One glutamate on a helix of this archaeal DUF86 domain-containing protein was touched by four side chains of the starting nanobody. All structures and binding changes here were predicted computationally, not observed.

Target: MRINDKIEEVENYLSELLDILPNNFDEYKEIKTKAACERYFEKIIGAVIDLAFLIIKEKGMKIPEEDKEAFEILLAERIISEQLSERLKEAKGMRNLIAHQYGNIDDEIVFNSIKEELEKDVNGFIKNIKIFMKLK

Starting nanobody: QVQLQESGGGLVQAGGSLRLSCAASGNTDSIFRMGWYRQAPGKEREFVAAITWSGFPKYADSVKGRFTISRDNAKNTVYLQMNSLKPEDTAVYYCASSSRRYWGQGTQVTVSS

Computed backbone of the complex, before any changes:
């Protein structure tokens, strides 16, 4: 099932990120560590967006023209909470900043978002998807 | 605040089996992945196995095919079925969260010749 494969992809990327993520910002600032963490963060958010589109397509919802609309559609369908929708949109915005305006990113904000928020937000998204889709 | 408690360790002959359990309590809703690490005397702690909320396992090469990790999300418990045990599997086995932020106290596994 394509949705289960995408869930596995998200969880594998998150697992790899958590394996390399250091405990403190001083270790995170090392150029190779930061680059690896940012790359996995981008992969995770991309896969989460892909998963959102797969759900929308599978259930015959209106396919959005923009990625940010995907989370709003899931919110409107009551698949995710407003709070989770807002946090995922913020994570997408951060991913876009990393990908396109590299020198303007506050590295400590990125580190803290990954360390303190990403695991629970992504895990919460997957749990909601599995409940909605009636997956094991 | 998450508490992890291991159980199921003990003494077993080579070729035998043991099943370890790790029960999580407290604020467990945020735990994405739980896993097992082990530390033999005089050695560094090493990864053994981990499993995600969705049930996707990973194993160290040294235990593939012999150990099986599983989880019961309703009980917030992770299991490590250890088959075909070898003396080199002798270690203290620790349960840990995916971020390695929370650790259990450890349970001794001793495999005799």

That glutamate was Glu11. Numbering runs sequentially along each chain, without an antibody scheme. Mutations were all in the nanobody, each variant built on the best design so far, the incumbent.

## Variant 1

Ser54 to Asp came with Arg101 to Asn. Ser54 (CDR2) had hydrogen-bonded to target Glu11 and Lys130, while Arg101 (CDR3) sat near the like-charged target Lys115. Bottom line on the pair: far poorer predicted binding. No reliable pose emerged, possibly because Asp repelled Glu11.

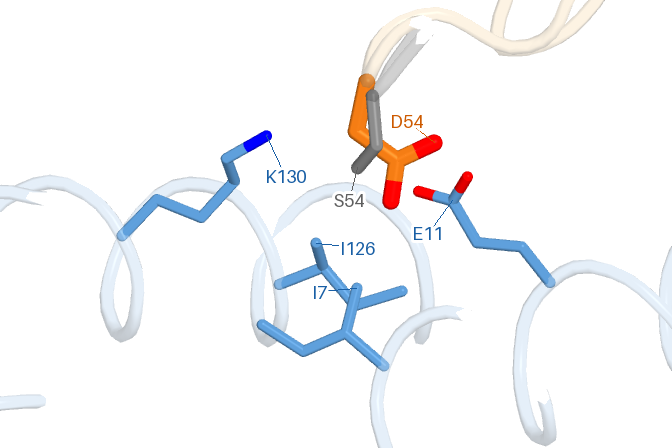
Ser54 to Asp on the earlier pose (old side chain gray, new orange), with target Glu11 and Lys130 in blue. The close-ups each come from a single predicted structure, whose polar contacts are dashed; the text counts only contacts that most of the models share.

## Variant 2

Ser54 to His accompanied Lys58 to Arg, altering a salt bridge to target Glu16. Binding-wise, the variant was predicted to be badly impaired. Its placement was uncertain. Arg kept the charge, so I suspect the bulky His more.

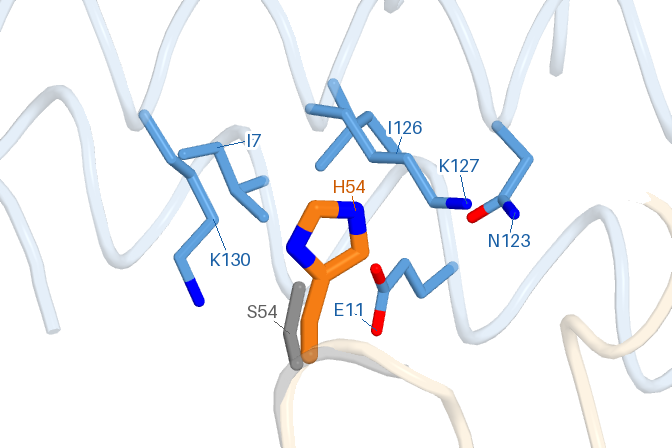
Ser54 to His on the earlier pose, near target Glu11 and Lys130.

## Variant 3

Phe56 to Ser was paired with Arg100 to Leu. Phe56 (CDR2) had packed against target Ile7, Glu8 and Glu11, whereas Arg100 only grazed Leu18, Asp19 and Leu21. The variant looked like a much worse predicted binder than the incumbent. It had no dependable pose, plausibly because Ser could not cover the ring's patch.

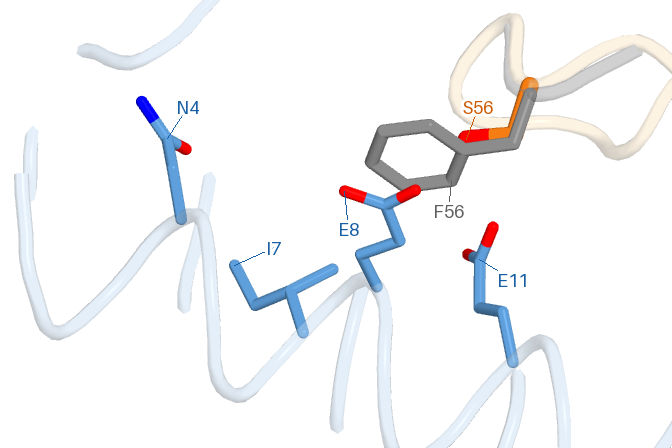
Phe56 to Ser on the earlier pose, beside target Ile7, Glu8 and Glu11.

## Variant 4

Thr52 to Arg and Trp53 to Gln changed adjacent CDR2 residues. Thr52 had packed against and hydrogen-bonded to target Glu11, and Trp53 lay on Lys127. Predicted binding worsened sharply. No convincing complex formed; despite its complementary charge, Arg may have been too long.

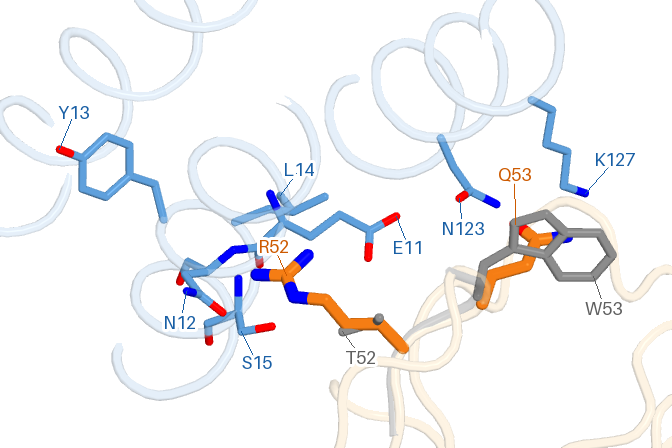
Thr52 to Arg and Trp53 to Gln on the earlier pose, near target Glu11 and Lys127.

## Variant 5

Ser54 to Ala removed the hydroxyl between target Glu11 and Lys130, and Arg101 to Met removed the charge near Lys115. Bottom line: much poorer computed binding, with no trustworthy pose. Ala could hardly crowd anything, so the hydroxyl may have mattered, though Met could share the blame.

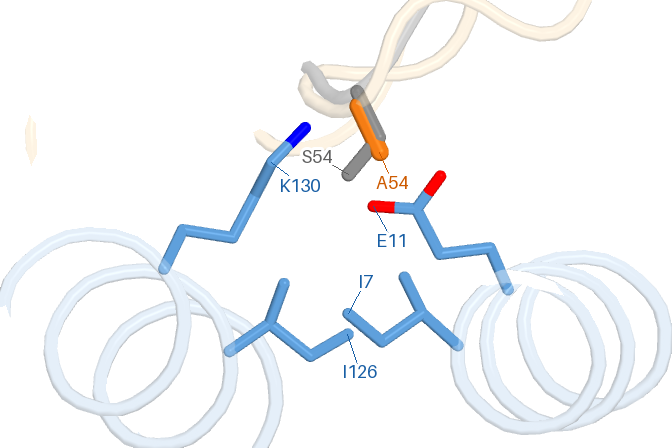
Ser54 to Ala, with target Glu11 and Lys130.

## Variant 6

Ser54 to Arg and Phe56 to Arg replaced two contacts with target Glu11. Binding-wise, this variant was modelled as severely impaired. The pose was unresolved, suggesting that positive charge could not substitute for fit on this acidic patch.

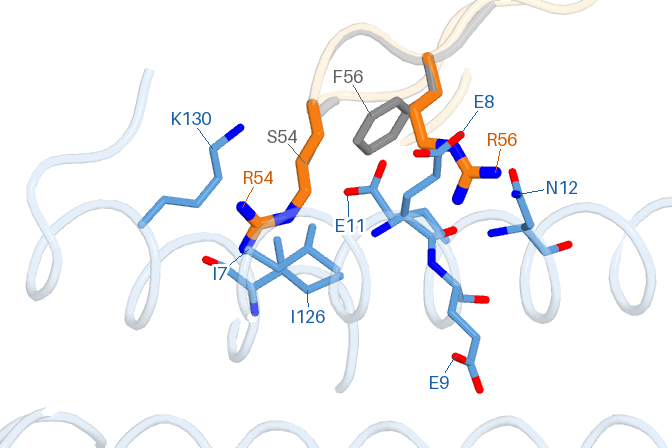
Ser54 to Arg and Phe56 to Arg on the earlier pose, around target Glu8 and Glu11.

## Variant 7

Thr52 to Arg returned with Phe56 to Lys, both at residues that had packed on target Glu11. The variant looked far worse than the incumbent in predicted binding. It lacked a credible pose, perhaps because flexible chains replaced a compact hydroxyl and a flat ring.

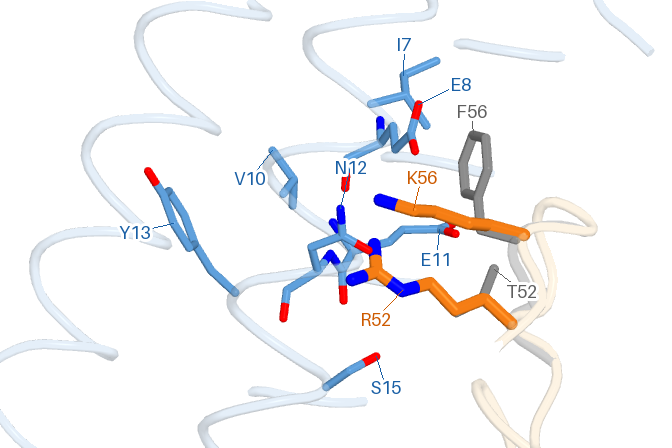
Thr52 to Arg and Phe56 to Lys on the earlier pose, near target Ile7, Glu8 and Glu11.

## Variant 8

Phe32 to Tyr joined Phe56 to Ile. Phe32 (CDR1) had nestled among target Glu11, Leu14, Ser15, Leu18, Glu119 and Asn123, and Phe56 covered Ile7, Glu8 and Glu11. Expected binding worsened greatly, and no pose was dependable. Burying a hydroxyl or losing the ring at 56 could each explain it.

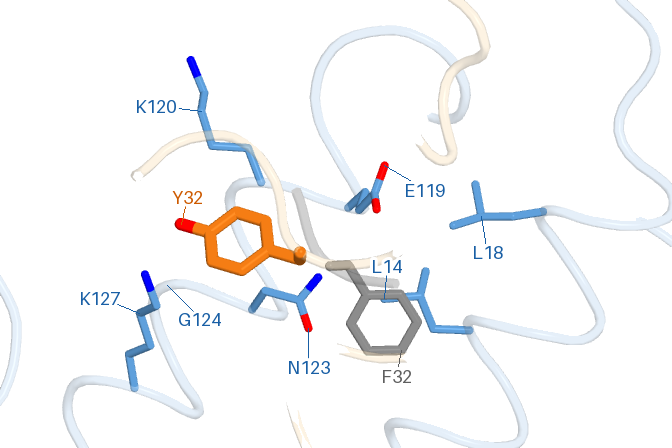
Phe32 to Tyr, among target Leu14, Leu18, Glu119 and Asn123.

## Variant 9

Ser30 to Tyr (CDR1) and Trp53 to Tyr changed residues resting on target Lys120 and Lys127, respectively. Bottom line: improved predicted binding, and a new incumbent. Tyr30 stayed on Lys120, while Tyr53 touched Ile126 as well as Lys127. The smaller ring may have seated better, although binder Asp29 lost its backbone hydrogen bond to target Lys127, and Phe32 its contact with Ser15.

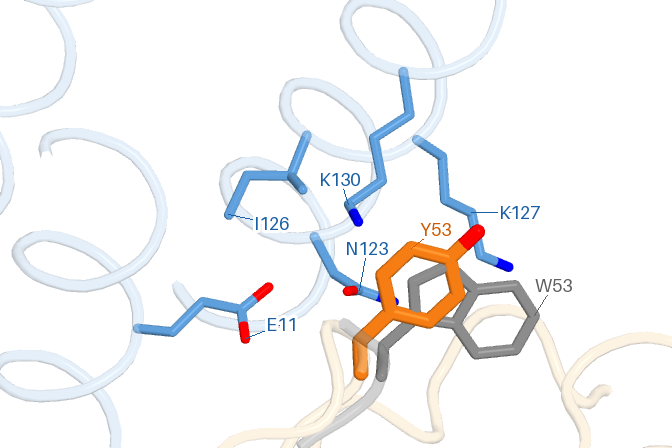
Trp53 to Tyr, beside target Ile126 and Lys127.

## Variant 10

Arg33 to Tyr came with Thr52 to His. Arg33 (CDR1) had salt-bridged target Asp19 and hydrogen-bonded to the Ser15 backbone, while Thr52 held Glu11. Binding-wise, the prediction was heavily impaired. No clear pose remained, possibly from losing the salt bridge, crowding Glu11, or both.

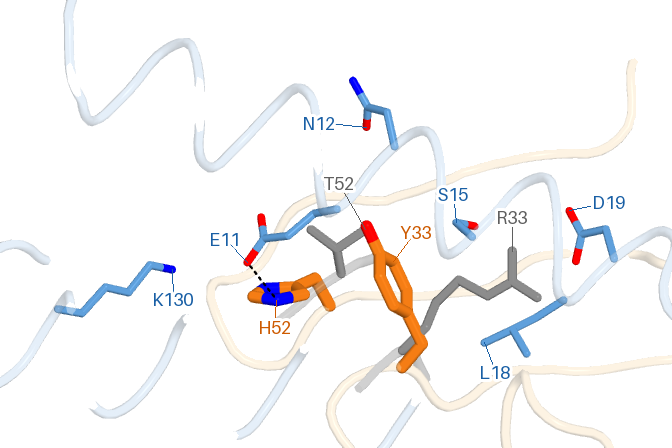
Arg33 to Tyr and Thr52 to His, near target Glu11, Ser15 and Asp19.

## Variant 11

Tyr53 to Trp restored the original ring at target Ile126 and Lys127, and Arg101 to Gly removed the side chain near Lys115. The variant looked like a worse predicted binder than the incumbent. Trp only brushed the target, and Gly made no steady contact. Binder Arg33 gained a hydrogen bond to target Ser15, but Phe32 lost Glu11, Leu14 and Leu18. Tyr probably fitted better, though Gly confounded the comparison.

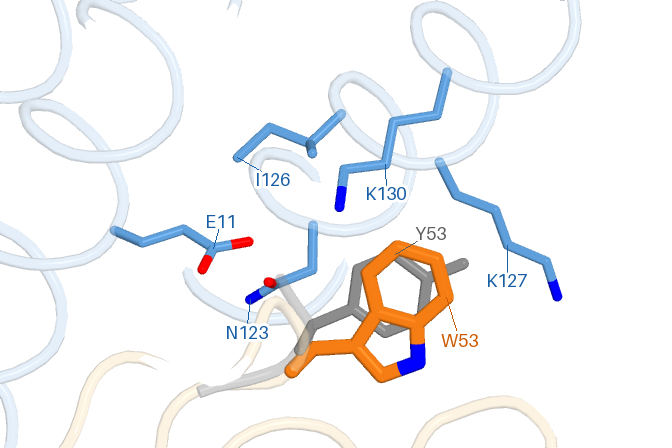
Tyr53 to Trp, near target Asn123, Ile126 and Lys127.

## Variant 12

Phe32 to Leu and Phe56 to Ile removed one ring from target Leu14 and Leu18 and another from Glu8 and Glu11. Computed binding worsened drastically, leaving no reliable pose. Hydrophobicity alone apparently did not suffice at one or both positions.

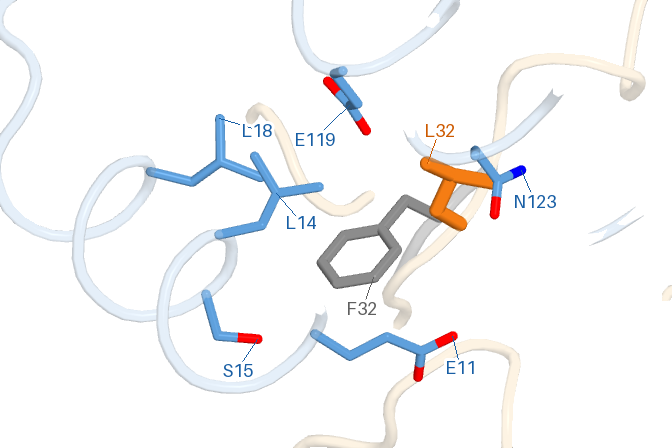
Phe32 to Leu on the earlier pose, among target Leu14, Leu18 and Glu119.

## Variant 13

Tyr30 to Asn was paired with Ser99 to Gly (CDR3). Tyr30 had packed on target Lys120, and Ser99 skimmed Glu119. Bottom line: better predicted binding, so both were kept. The Asn30 backbone hydrogen-bonded to target Asn123, while Gly99 grazed Leu18 and Glu119. Binder Phe32 and Arg33 both gained contacts with target Ser15, so the loops may have settled more snugly.

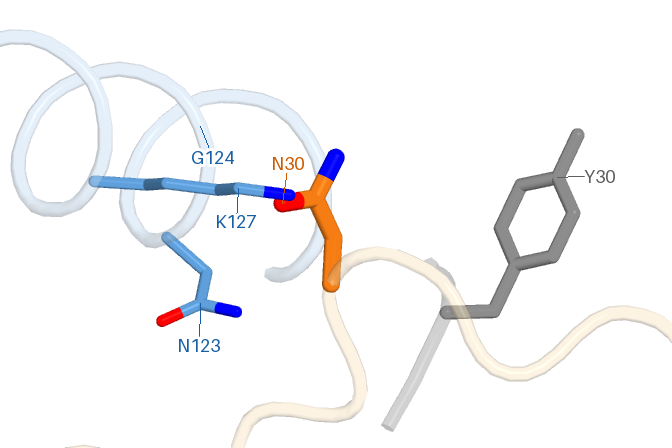
Tyr30 to Asn near target Asn123, with the old binder laid onto the new pose.

## Variant 14

Phe32 to Leu returned with Arg100 to Phe. Phe32 had spanned target Glu11, Leu14, Ser15, Leu18, Glu119 and Asn123, and Arg100 now hydrogen-bonded to the Leu18 and Asp19 backbone. Binding-wise, the variant was predicted to improve, and it became the incumbent.

Leu32 kept only target Glu119, Phe100 had no steady contact, and Asn30 lost its hydrogen bond. However, binder Ile31 gained packing on target Lys120 and Asn123, and Arg33 a backbone hydrogen bond to Glu119. A CDR1 shift may have compensated, though the contacts did not fully explain the gain. In hindsight, Ile56 became the likelier culprit in variant 12.

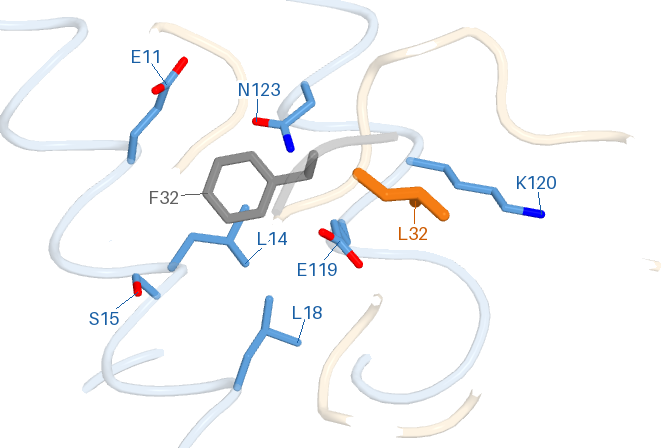
Phe32 to Leu, with target Leu14, Leu18, Glu119 and Asn123.

## Variant 15

Thr52 to Ile and Ser54 to Asp replaced both hydroxyls bonded to target Glu11, with Ser54 also reaching Lys130. The variant looked like a far weaker predicted binder than the incumbent. No firm pose emerged, probably because neither new side chain could donate a hydrogen bond to the carboxylate.

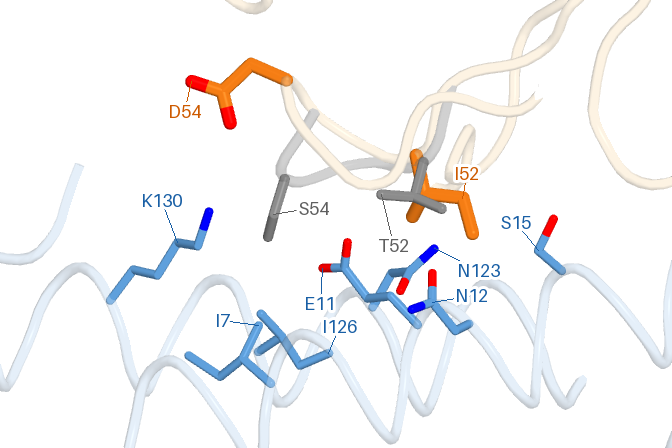
Thr52 to Ile and Ser54 to Asp on the earlier pose, near target Glu11 and Lys130.

## Variant 16

Phe100 to Leu accompanied Arg101 to Ser. Phe100 had no stable contact, but Arg101 now salt-bridged target Glu116, packed on Lys115 and hydrogen-bonded to its backbone. Modelled binding worsened steeply. Leu100 stayed unengaged, Ser101 merely brushed Lys115, and binder Ile31, Arg33 and Tyr53 each lost a contact. Losing the arginine's reach and charge was the likelier cause.

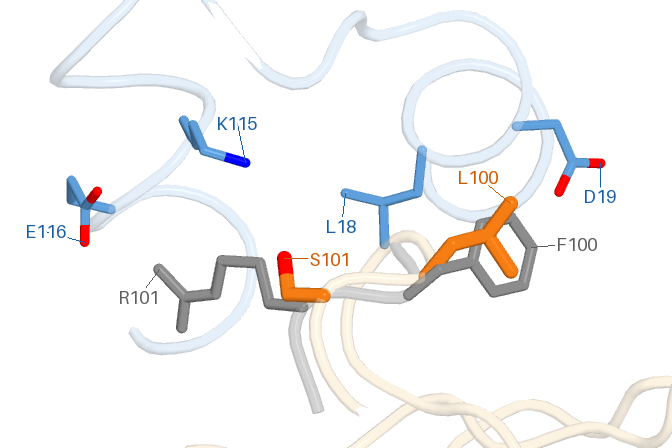
Arg101 to Ser and Phe100 to Leu, near target Lys115 and Glu116.

## What the target wants

The best design was variant 14, carrying Asn30, Leu32, Tyr53, Gly99 and Phe100. Its predicted binding was far better than the start's, with a moderately confident interface.

Final nanobody: QVQLQESGGGLVQAGGSLRLSCAASGNTDNILRMGWYRQAPGKEREFVAAITYSGFPKYADSVKGRFTISRDNAKNTVYLQMNSLKPEDTAVYYCASSGFRYWGQGTQVTVSS

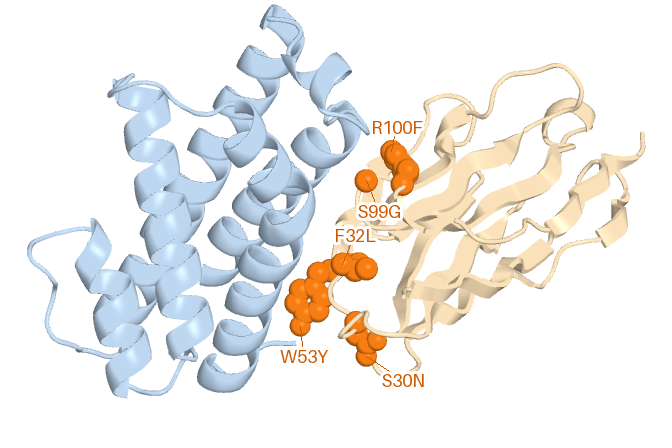
The final complex, target pale blue and binder pale orange, with changed side chains as orange spheres.

Mutations always came in pairs, so individual assignments remained inferences. The predictions favored small hydroxyls at binder positions 52 and 54 for target Glu11, Phe56 over Ile7 and Glu8, and Tyr53 against Ile126 and Lys127. They also favored keeping binder Arg33, Lys58 and Arg101 opposite target Glu16, Asp19 and Glu116, with Ile31 packed on Lys120 and Asn123 and Ser98 hydrogen-bonded to Glu119.

Binder positions 30, 32, 99 and 100 accepted some changes. What to avoid, by these predictions, was bulk, charge or a missing hydroxyl at 52 and 54, losing the ring at 56, and replacing Arg101.